# Nanobody variants against a DUF3253 domain-containing protein

Target, a DUF3253 domain-containing protein from Alphaproteobacteria: MAMPSPNPAQFLSSLLSAVHELTGRRPPPTWTHVDKVQTRLGTANRDAIDAAIRVAVAKGWLRADGDPPSSITLTVGGIKLISPGEAGAKPK

Starting nanobody (VHH): EVQLVESGGGLVQPGGSLTLSCAASGFISLIILEAWYRQAPGKKRELVAPILLDGYKSYMDSVKGRFTISRDNAKNSVYLQMNSLRAEDTAVYYCARLTLTPSLAGLIHHWGQGTLVTVSS

Folding the sequences together gives this model.
Amino acid sequence: MAMPSPNPAQFLSSLLSAVHELTGRRPPPTWTHVDKVQTRLGTANRDAIDAAIRVAVAKGWLRADGDPPSSITLTVGGIKLISPGEAGAKPK
Amino acid sequence: EVQLVESGGGLVQPGGSLTLSCAASGFISLIILEAWYRQAPGKKRELVAPILLDGYKSYMDSVKGRFTISRDNAKNSVYLQMNSLRAEDTAVYYCARLTLTPSLAGLIHHWGQGTLVTVSS
Repeated sequence: MAMPSPNPAQFLSSLLSAVHELTGRRPPPTWTHVDKVQTRLGTANRDAIDAAIRVAVAKGWLRADGDPPSSITLTVGGIKLISPGEAGAKPK
Repeated sequence: EVQLVESGGGLVQPGGSLTLSCAASGFISLIILEAWYRQAPGKKRELVAPILLDGYKSYMDSVKGRFTISRDNAKNSVYLQMNSLRAEDTAVYYCARLTLTPSLAGLIHHWGQGTLVTVSS
């Protein structure tokens, strides 16, 4: 369900940043829970989060588990989009 | 309609500095992120530094500690401060914005025309 909010792209941008932060800014397979993402974003609107997740999954930036999504991570493609120095980098 | 216009490129000696600017004309909605890319002759275009709307930013490994991306929302402008320039930084630098389509299902990369940076002694 689409929200009548002023900027869905800004919300998607914030989602990507939040998932990156909550997964320790590491490439997969580090996962976080959508509840923590929702808390970090400071919104009660879970439907808007779920819609943004579907867009990001379709673009190959996020991977989500569960229906509706409950666990979420950045893909290599998502990391390359927002953190080029971390894509393909080995954790210690 | 929106145009991205880069400026600030030029010829500089190794170790020198340049500041690239990117100004947008007109209104742009549905922006996900802004970024600088570069393309050296015979190479693929590569992402140098993205900046997200919340201010999160990062850099490709070879430029970390030397380049700084920034945004001035009041001027609708994005900048790339390039310090300690090296010959390998020679490239055409492009400003980019990634937006959603109005349907929210698609993505559009908006590109400027590019500004040439040449690092040569």

The starting binder lay across the target helix running from Pro8 through His20, the neighboring Lys59 and Trp61, and the stretch from Leu81 to Gly85. All three CDRs took part, along with some framework residues. Numbering is sequential along each chain and follows no antibody scheme.

All structures and effects on binding were computed, not measured. Each variant was built on and compared with the baseline, the best design up to that point.

## L98W

Leu98 in the binder's CDR3 rested against target Trp61 and Leu81. With L98W in place, the binder was predicted to underperform the baseline by a wide margin. No reliable binding pose emerged, perhaps because the indole was too large for the space leucine had filled.

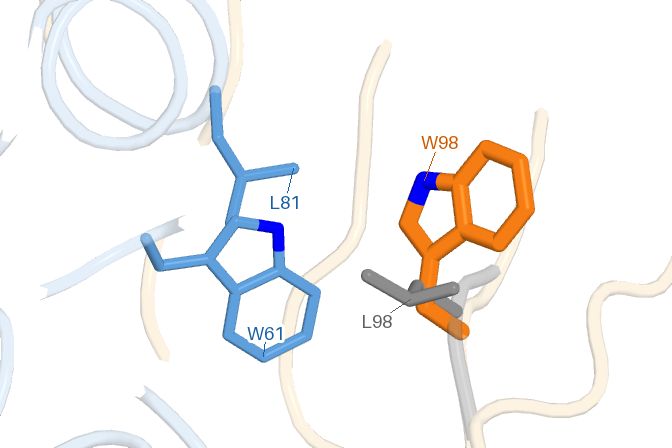
L98W laid onto the earlier pose beside target Trp61 and Leu81, with the old side chain gray, the new one orange and target residues blue. Dashes in these pictures mark polar contacts in a single prediction; the text goes by what most predictions agree on, which may be fewer bonds.

## L53A

Leu53 in CDR2 touched target Gln10 and Ser13, and its backbone hydrogen-bonded to Ser13. The L53A change greatly increased the binder's predicted affinity and was carried forward.

Ala53 kept only the Gln10 contact, but binder Leu52 now reached target Ser13, and binder Tyr56 reached target Ser17. Some contacts with target Ser83 and Gly85 disappeared. The smaller side chain may have let CDR2 settle better against the helix.

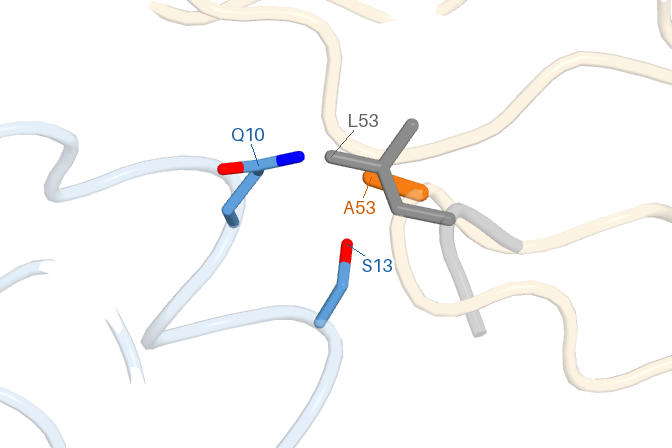
L53A with target Gln10 and Ser13.

## Y56F

In the new baseline, CDR2 residue Tyr56 lay against target Ser17, His20 and Glu21 and hydrogen-bonded to His20. Y56F yielded a binder expected to grip the target far less firmly. The complex could not be modelled with confidence. Since phenylalanine lacks only the hydroxyl, that group's hydrogen bonding was probably important.

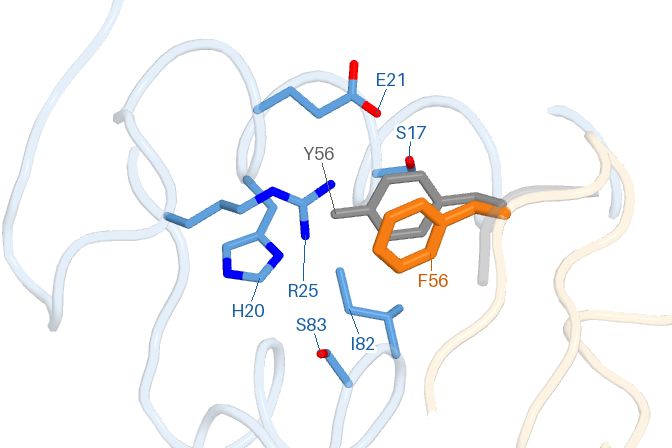
Y56F among target Ser17, His20, Glu21, Arg25, Ile82 and Ser83.

## Y56A

This edit removed both the ring and the hydroxyl that binder Tyr56 presented to target Ser17, His20 and Glu21. When Y56A was made, predicted binding went down sharply. There was no dependable pose, and a methyl group presumably could replace neither the packing nor the hydrogen bond.

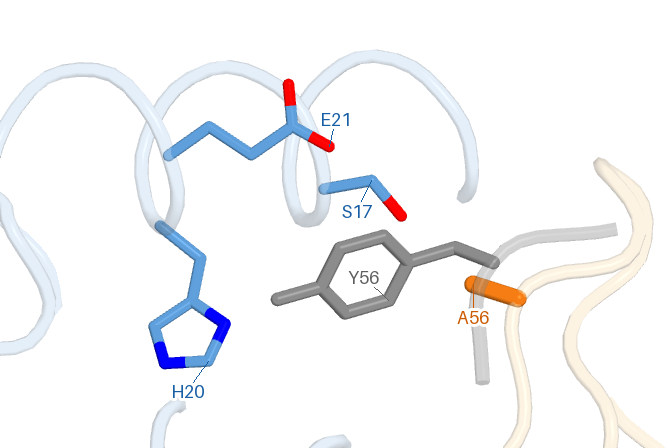
Y56A with target Ser17, His20 and Glu21.

## L107E

Leu107 in CDR3 contacted target Lys59 and Trp61. For the L107E variant, predicted binding improved, and the edit joined L53A in the baseline.

Glu107 still touched Trp61. Binder framework residue Leu47 gained packing against target Ile82 and a backbone hydrogen bond with Gly85, while binder Ser58 lost its bond to the Ile82 backbone. A negative charge may suit the surroundings of Lys59, although this model showed no salt bridge there.

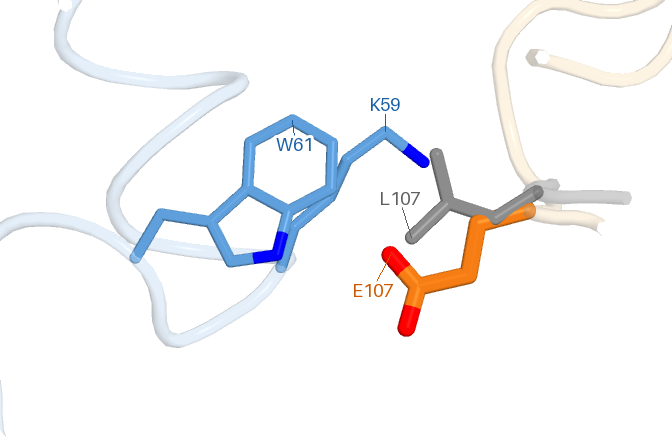
L107E beside target Lys59 and Trp61.

## L30N and E107V

Leu30 in CDR1 covered target Pro8 and Ala9, and binder Glu107 touched target Trp61. With L30N and E107V in place, the binder was predicted to fall far short of the baseline.

Asn30 only grazed target Asn7 and Ala9, while Val107 lay against Lys59 and Trp61. Binder Leu47 lost its recently gained contacts. Either the weaker hydrophobic cover at position 30 or the missing charge at 107 could have been responsible.

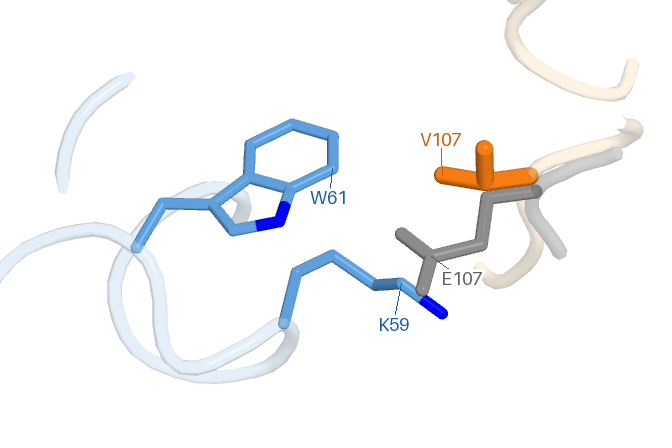
The E107V edit with target Lys59 and Trp61.

## Y56N

Binder Tyr56, which spanned target Ser17, His20 and Glu21, was exchanged for a short amide. The Y56N change greatly decreased computed affinity.

Asn56 hydrogen-bonded to Ser17 and Glu21 but no longer reached His20. Together with the phenylalanine and alanine variants, this suggested that the position needed both a ring and a polar group at its far end.

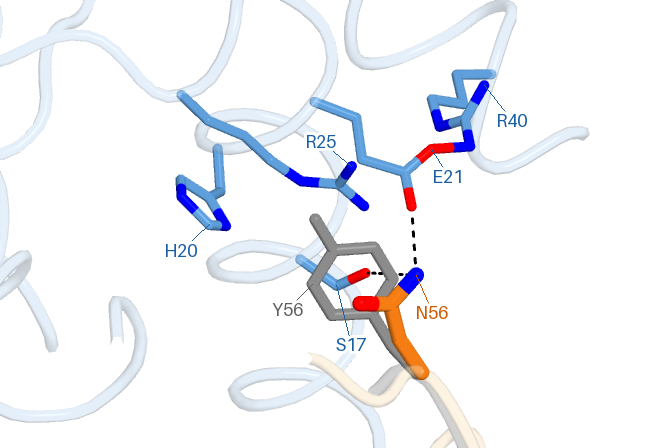
Y56N with target Ser17, His20, Glu21, Arg25 and Arg40.

## I32L and Y59L

Ile32 in CDR1 sat against target Ala9, Leu12 and Trp61, with a backbone hydrogen bond to Ser13. Tyr59 in CDR2 only brushed target Pro84. I32L with Y59L yielded a binder modelled to hold the target much less firmly.

The pose shifted, placing Leu32 against target Val55 and Lys59 and leaving Leu59 without a consistent partner. Binder Leu30 and Leu47 also lost contacts. This variant alone could not show which edit caused the shift.

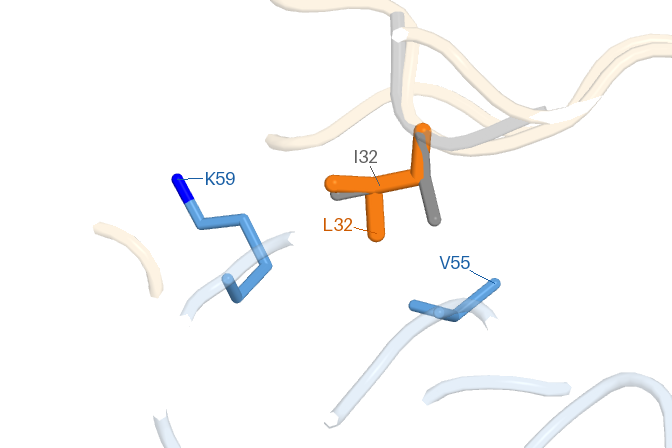
I32L near target Val55 and Lys59, with the old binder laid onto the new pose.

## I32L

Here binder Ile32, next to target Ala9, Leu12 and Trp61, was changed on its own. With I32L, predicted binding stayed about level, and the baseline was retained.

Leu32 kept Leu12, Trp61 and the backbone bond to target Ser13. The preceding loss therefore probably came from Y59L or from the combination, though the faint target contact of binder Tyr59 did not explain it.

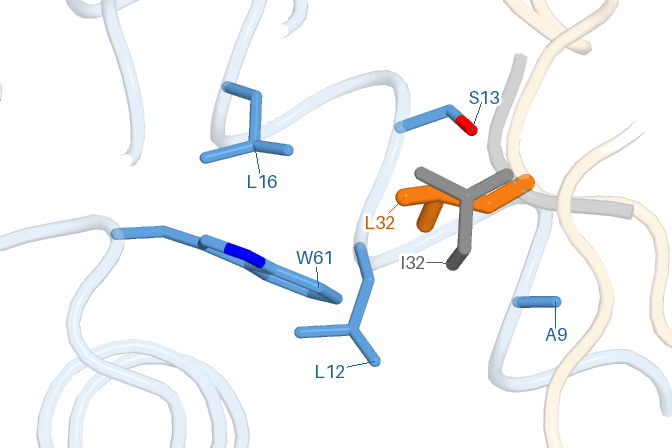
I32L with target Ala9, Leu12, Ser13, Leu16 and Trp61.

## A53D and E107L

Binder Ala53 touched target Gln10, and binder Glu107 touched target Trp61. For the variant with A53D and E107L, predicted binding deteriorated severely, and no trustworthy pose was found.

E107L undid an earlier gain, while aspartate may have been hard to accommodate so close to the helix. Their shares of the loss could not be separated.

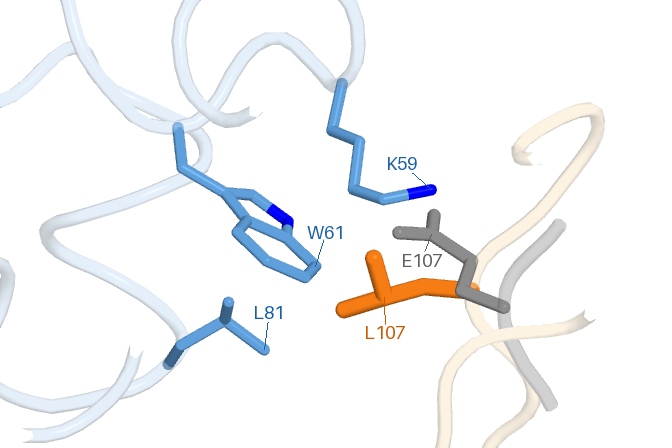
E107L laid onto the earlier pose near target Lys59, Trp61 and Leu81.

## L33Y

Leu33 in CDR1 leaned on target Leu81. With L33Y in place, the binder was expected to bind much more weakly than the baseline. It could not be placed reliably on the target, possibly because a rigid aromatic ring did not fit beside Leu81.

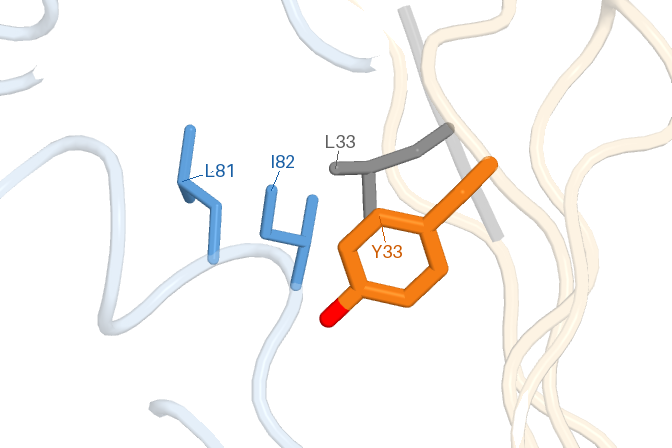
L33Y with target Leu81 and Ile82.

## L52V

Leu52 in CDR2 lay along target Ser13, Leu16 and Ser17. The L52V change cut predicted affinity steeply and left the pose uncertain. Valine is also hydrophobic, but it is shorter and branches nearer the backbone, so it may have failed to reach the helix.

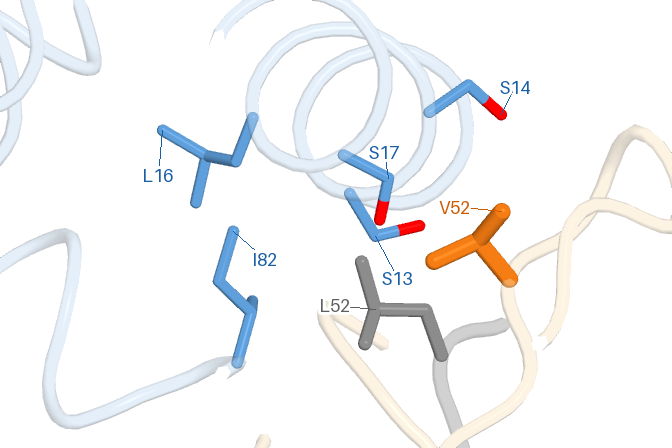
L52V among target Ser13, Ser14, Leu16, Ser17 and Ile82.

## L30W and P50W

Binder Leu30 contacted target Pro8 and Ala9, and Pro50 in CDR2 nestled against target Ile82 and Pro84. L30W with P50W yielded a binder with a far weaker predicted grip.

No convincing complex formed in the model. Either tryptophan could have crowded the interface, and losing the proline might also have altered the shape of CDR2.

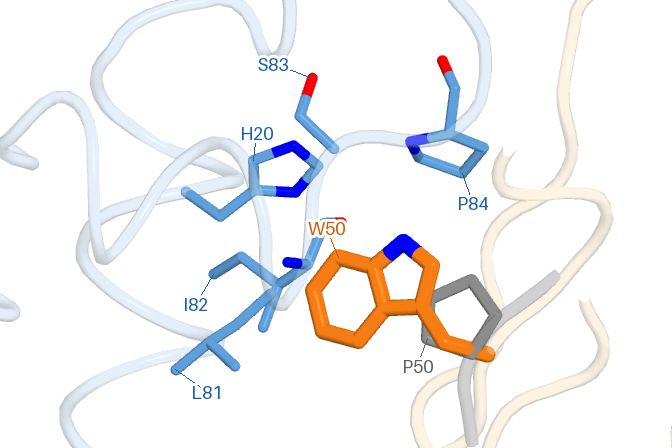
P50W laid onto the earlier pose, with target His20, Leu81, Ile82, Ser83 and Pro84.

## I32L and D54N

Binder Ile32 still met target Ala9, Leu12 and Trp61, while Asp54 in CDR2 touched target Ser14 and hydrogen-bonded to Ser17. When I32L and D54N were made together, predicted binding went up, and both entered the baseline.

Asn54 hydrogen-bonded to Ser14 and Ser17 and, through its backbone, to Ser13. Leu32 packed against Ala9, Leu12, Ser13 and Trp61. Binder Ser58 regained its bond to target Ile82, binder Leu104 reached target Val55, and binder Glu107 left Trp61. Because I32L alone had been neutral, D54N probably supplied the gain, perhaps with help from Leu32. An amide can both donate and accept hydrogen bonds, which may suit a cluster of serines.

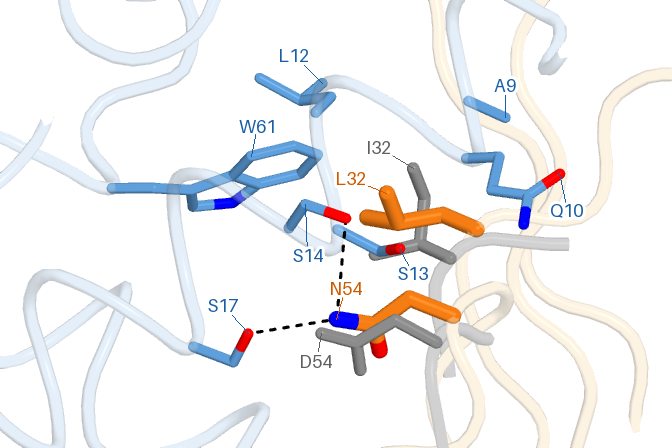
I32L and D54N with target Ala9, Gln10, Leu12, Ser13, Ser14, Ser17 and Trp61.

## N54E and Y56L

Binder Asn54 engaged the three target serines, and binder Tyr56 now hydrogen-bonded to target Arg25 as well as His20. For the variant with N54E and Y56L, computed binding worsened greatly.

Glu54 kept the backbone bond to Ser13 but lost the bonds to Ser14 and Ser17, and Leu56 touched only Ser17. Binder Lys64 came near the like charge of target Arg25, and the baseline's salt bridge between binder Glu107 and target Lys59 disappeared. The lost polar contacts likely mattered, though neither edit was isolated.

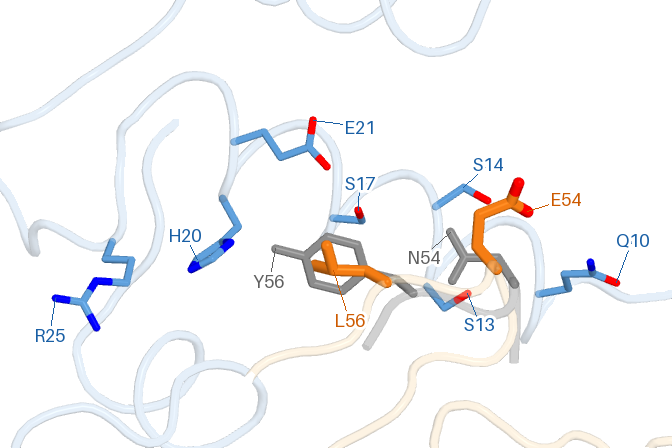
N54E and Y56L with target Gln10, Ser13, Ser14, Ser17, His20, Glu21 and Arg25.

## L33R

In this baseline, binder Leu33 made only glancing contact with target Leu81 and Ile82. With L33R in place, the binder was predicted to roughly match the baseline, and the edit was not kept.

Arg33 lay against Leu81 and hydrogen-bonded to its backbone, so a flexible chain apparently fitted where tyrosine had not. Any benefit may have been offset by binder Asp61 approaching the similarly charged target Glu86.

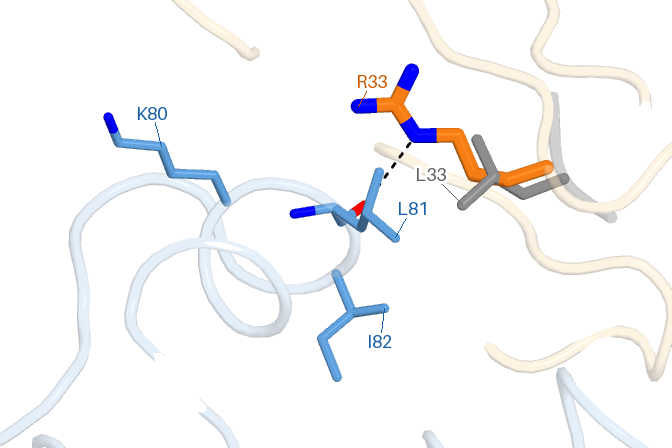
L33R with target Lys80, Leu81 and Ile82.

## L32Q

Binder Leu32 was surrounded by target Ala9, Leu12, Ser13 and Trp61. The L32Q change sharply lowered predicted affinity, and no well-defined pose remained. A polar amide was probably a poor match for this largely hydrophobic patch.

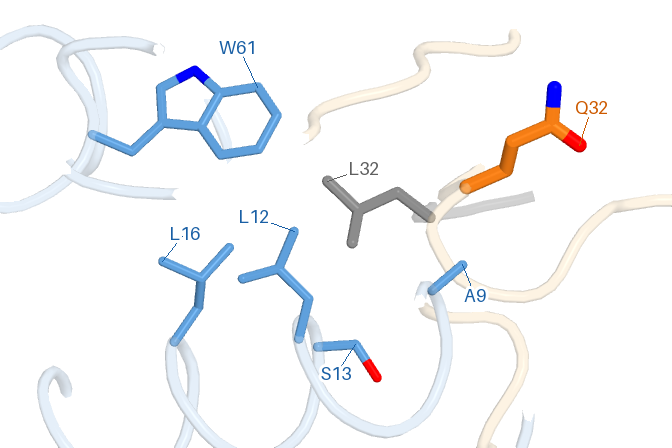
L32Q laid onto the earlier pose, with target Ala9, Leu12, Ser13, Leu16 and Trp61.

## I32L, L53A, D54N and L107E together

The best design overall carried these four edits. It had a confidently modelled interface and was predicted to bind far better than the starting nanobody.

Final sequence: EVQLVESGGGLVQPGGSLTLSCAASGFISLILLEAWYRQAPGKKRELVAPILANGYKSYMDSVKGRFTISRDNAKNSVYLQMNSLRAEDTAVYYCARLTLTPSLAGEIHHWGQGTLVTVSS

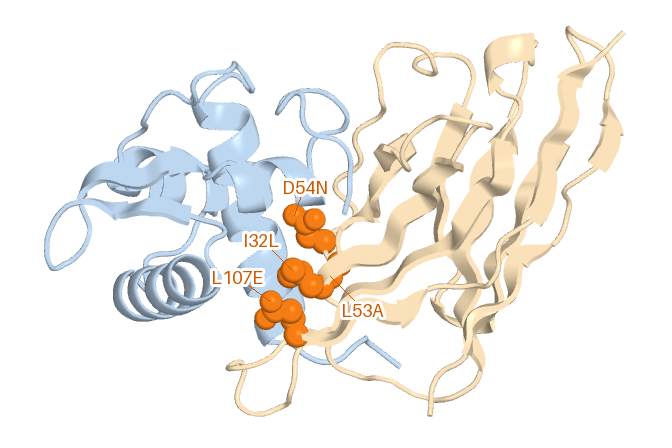
The whole final complex, with the target pale blue, the binder pale orange and the side chains that differ from the start as orange spheres.

## What this target wants from a binder

Along the target helix, the predictions favor a closely fitted CDR2. That means leucine rather than valine at binder position 52, a small alanine at 53, and asparagine at 54 to bond with target Ser13, Ser14 and Ser17. Position 56 favors tyrosine, which reaches target His20 and Arg25; every replacement tried alone was far worse.

The target's hydrophobic patches favor medium-sized aliphatic side chains: leucine or isoleucine at binder position 32, facing target Leu12 and Trp61, and leucine at 98, facing target Trp61 and Leu81. Glutamate is preferred at 107, where it paired with target Lys59 in the final model. Position 33 accepts leucine or arginine.

The predictions argue against tryptophan at binder position 98, tyrosine at 33 and glutamine at 32. They also lean toward keeping binder Leu30, Pro50 and Tyr59, though less certainly, since those residues were changed only in paired edits.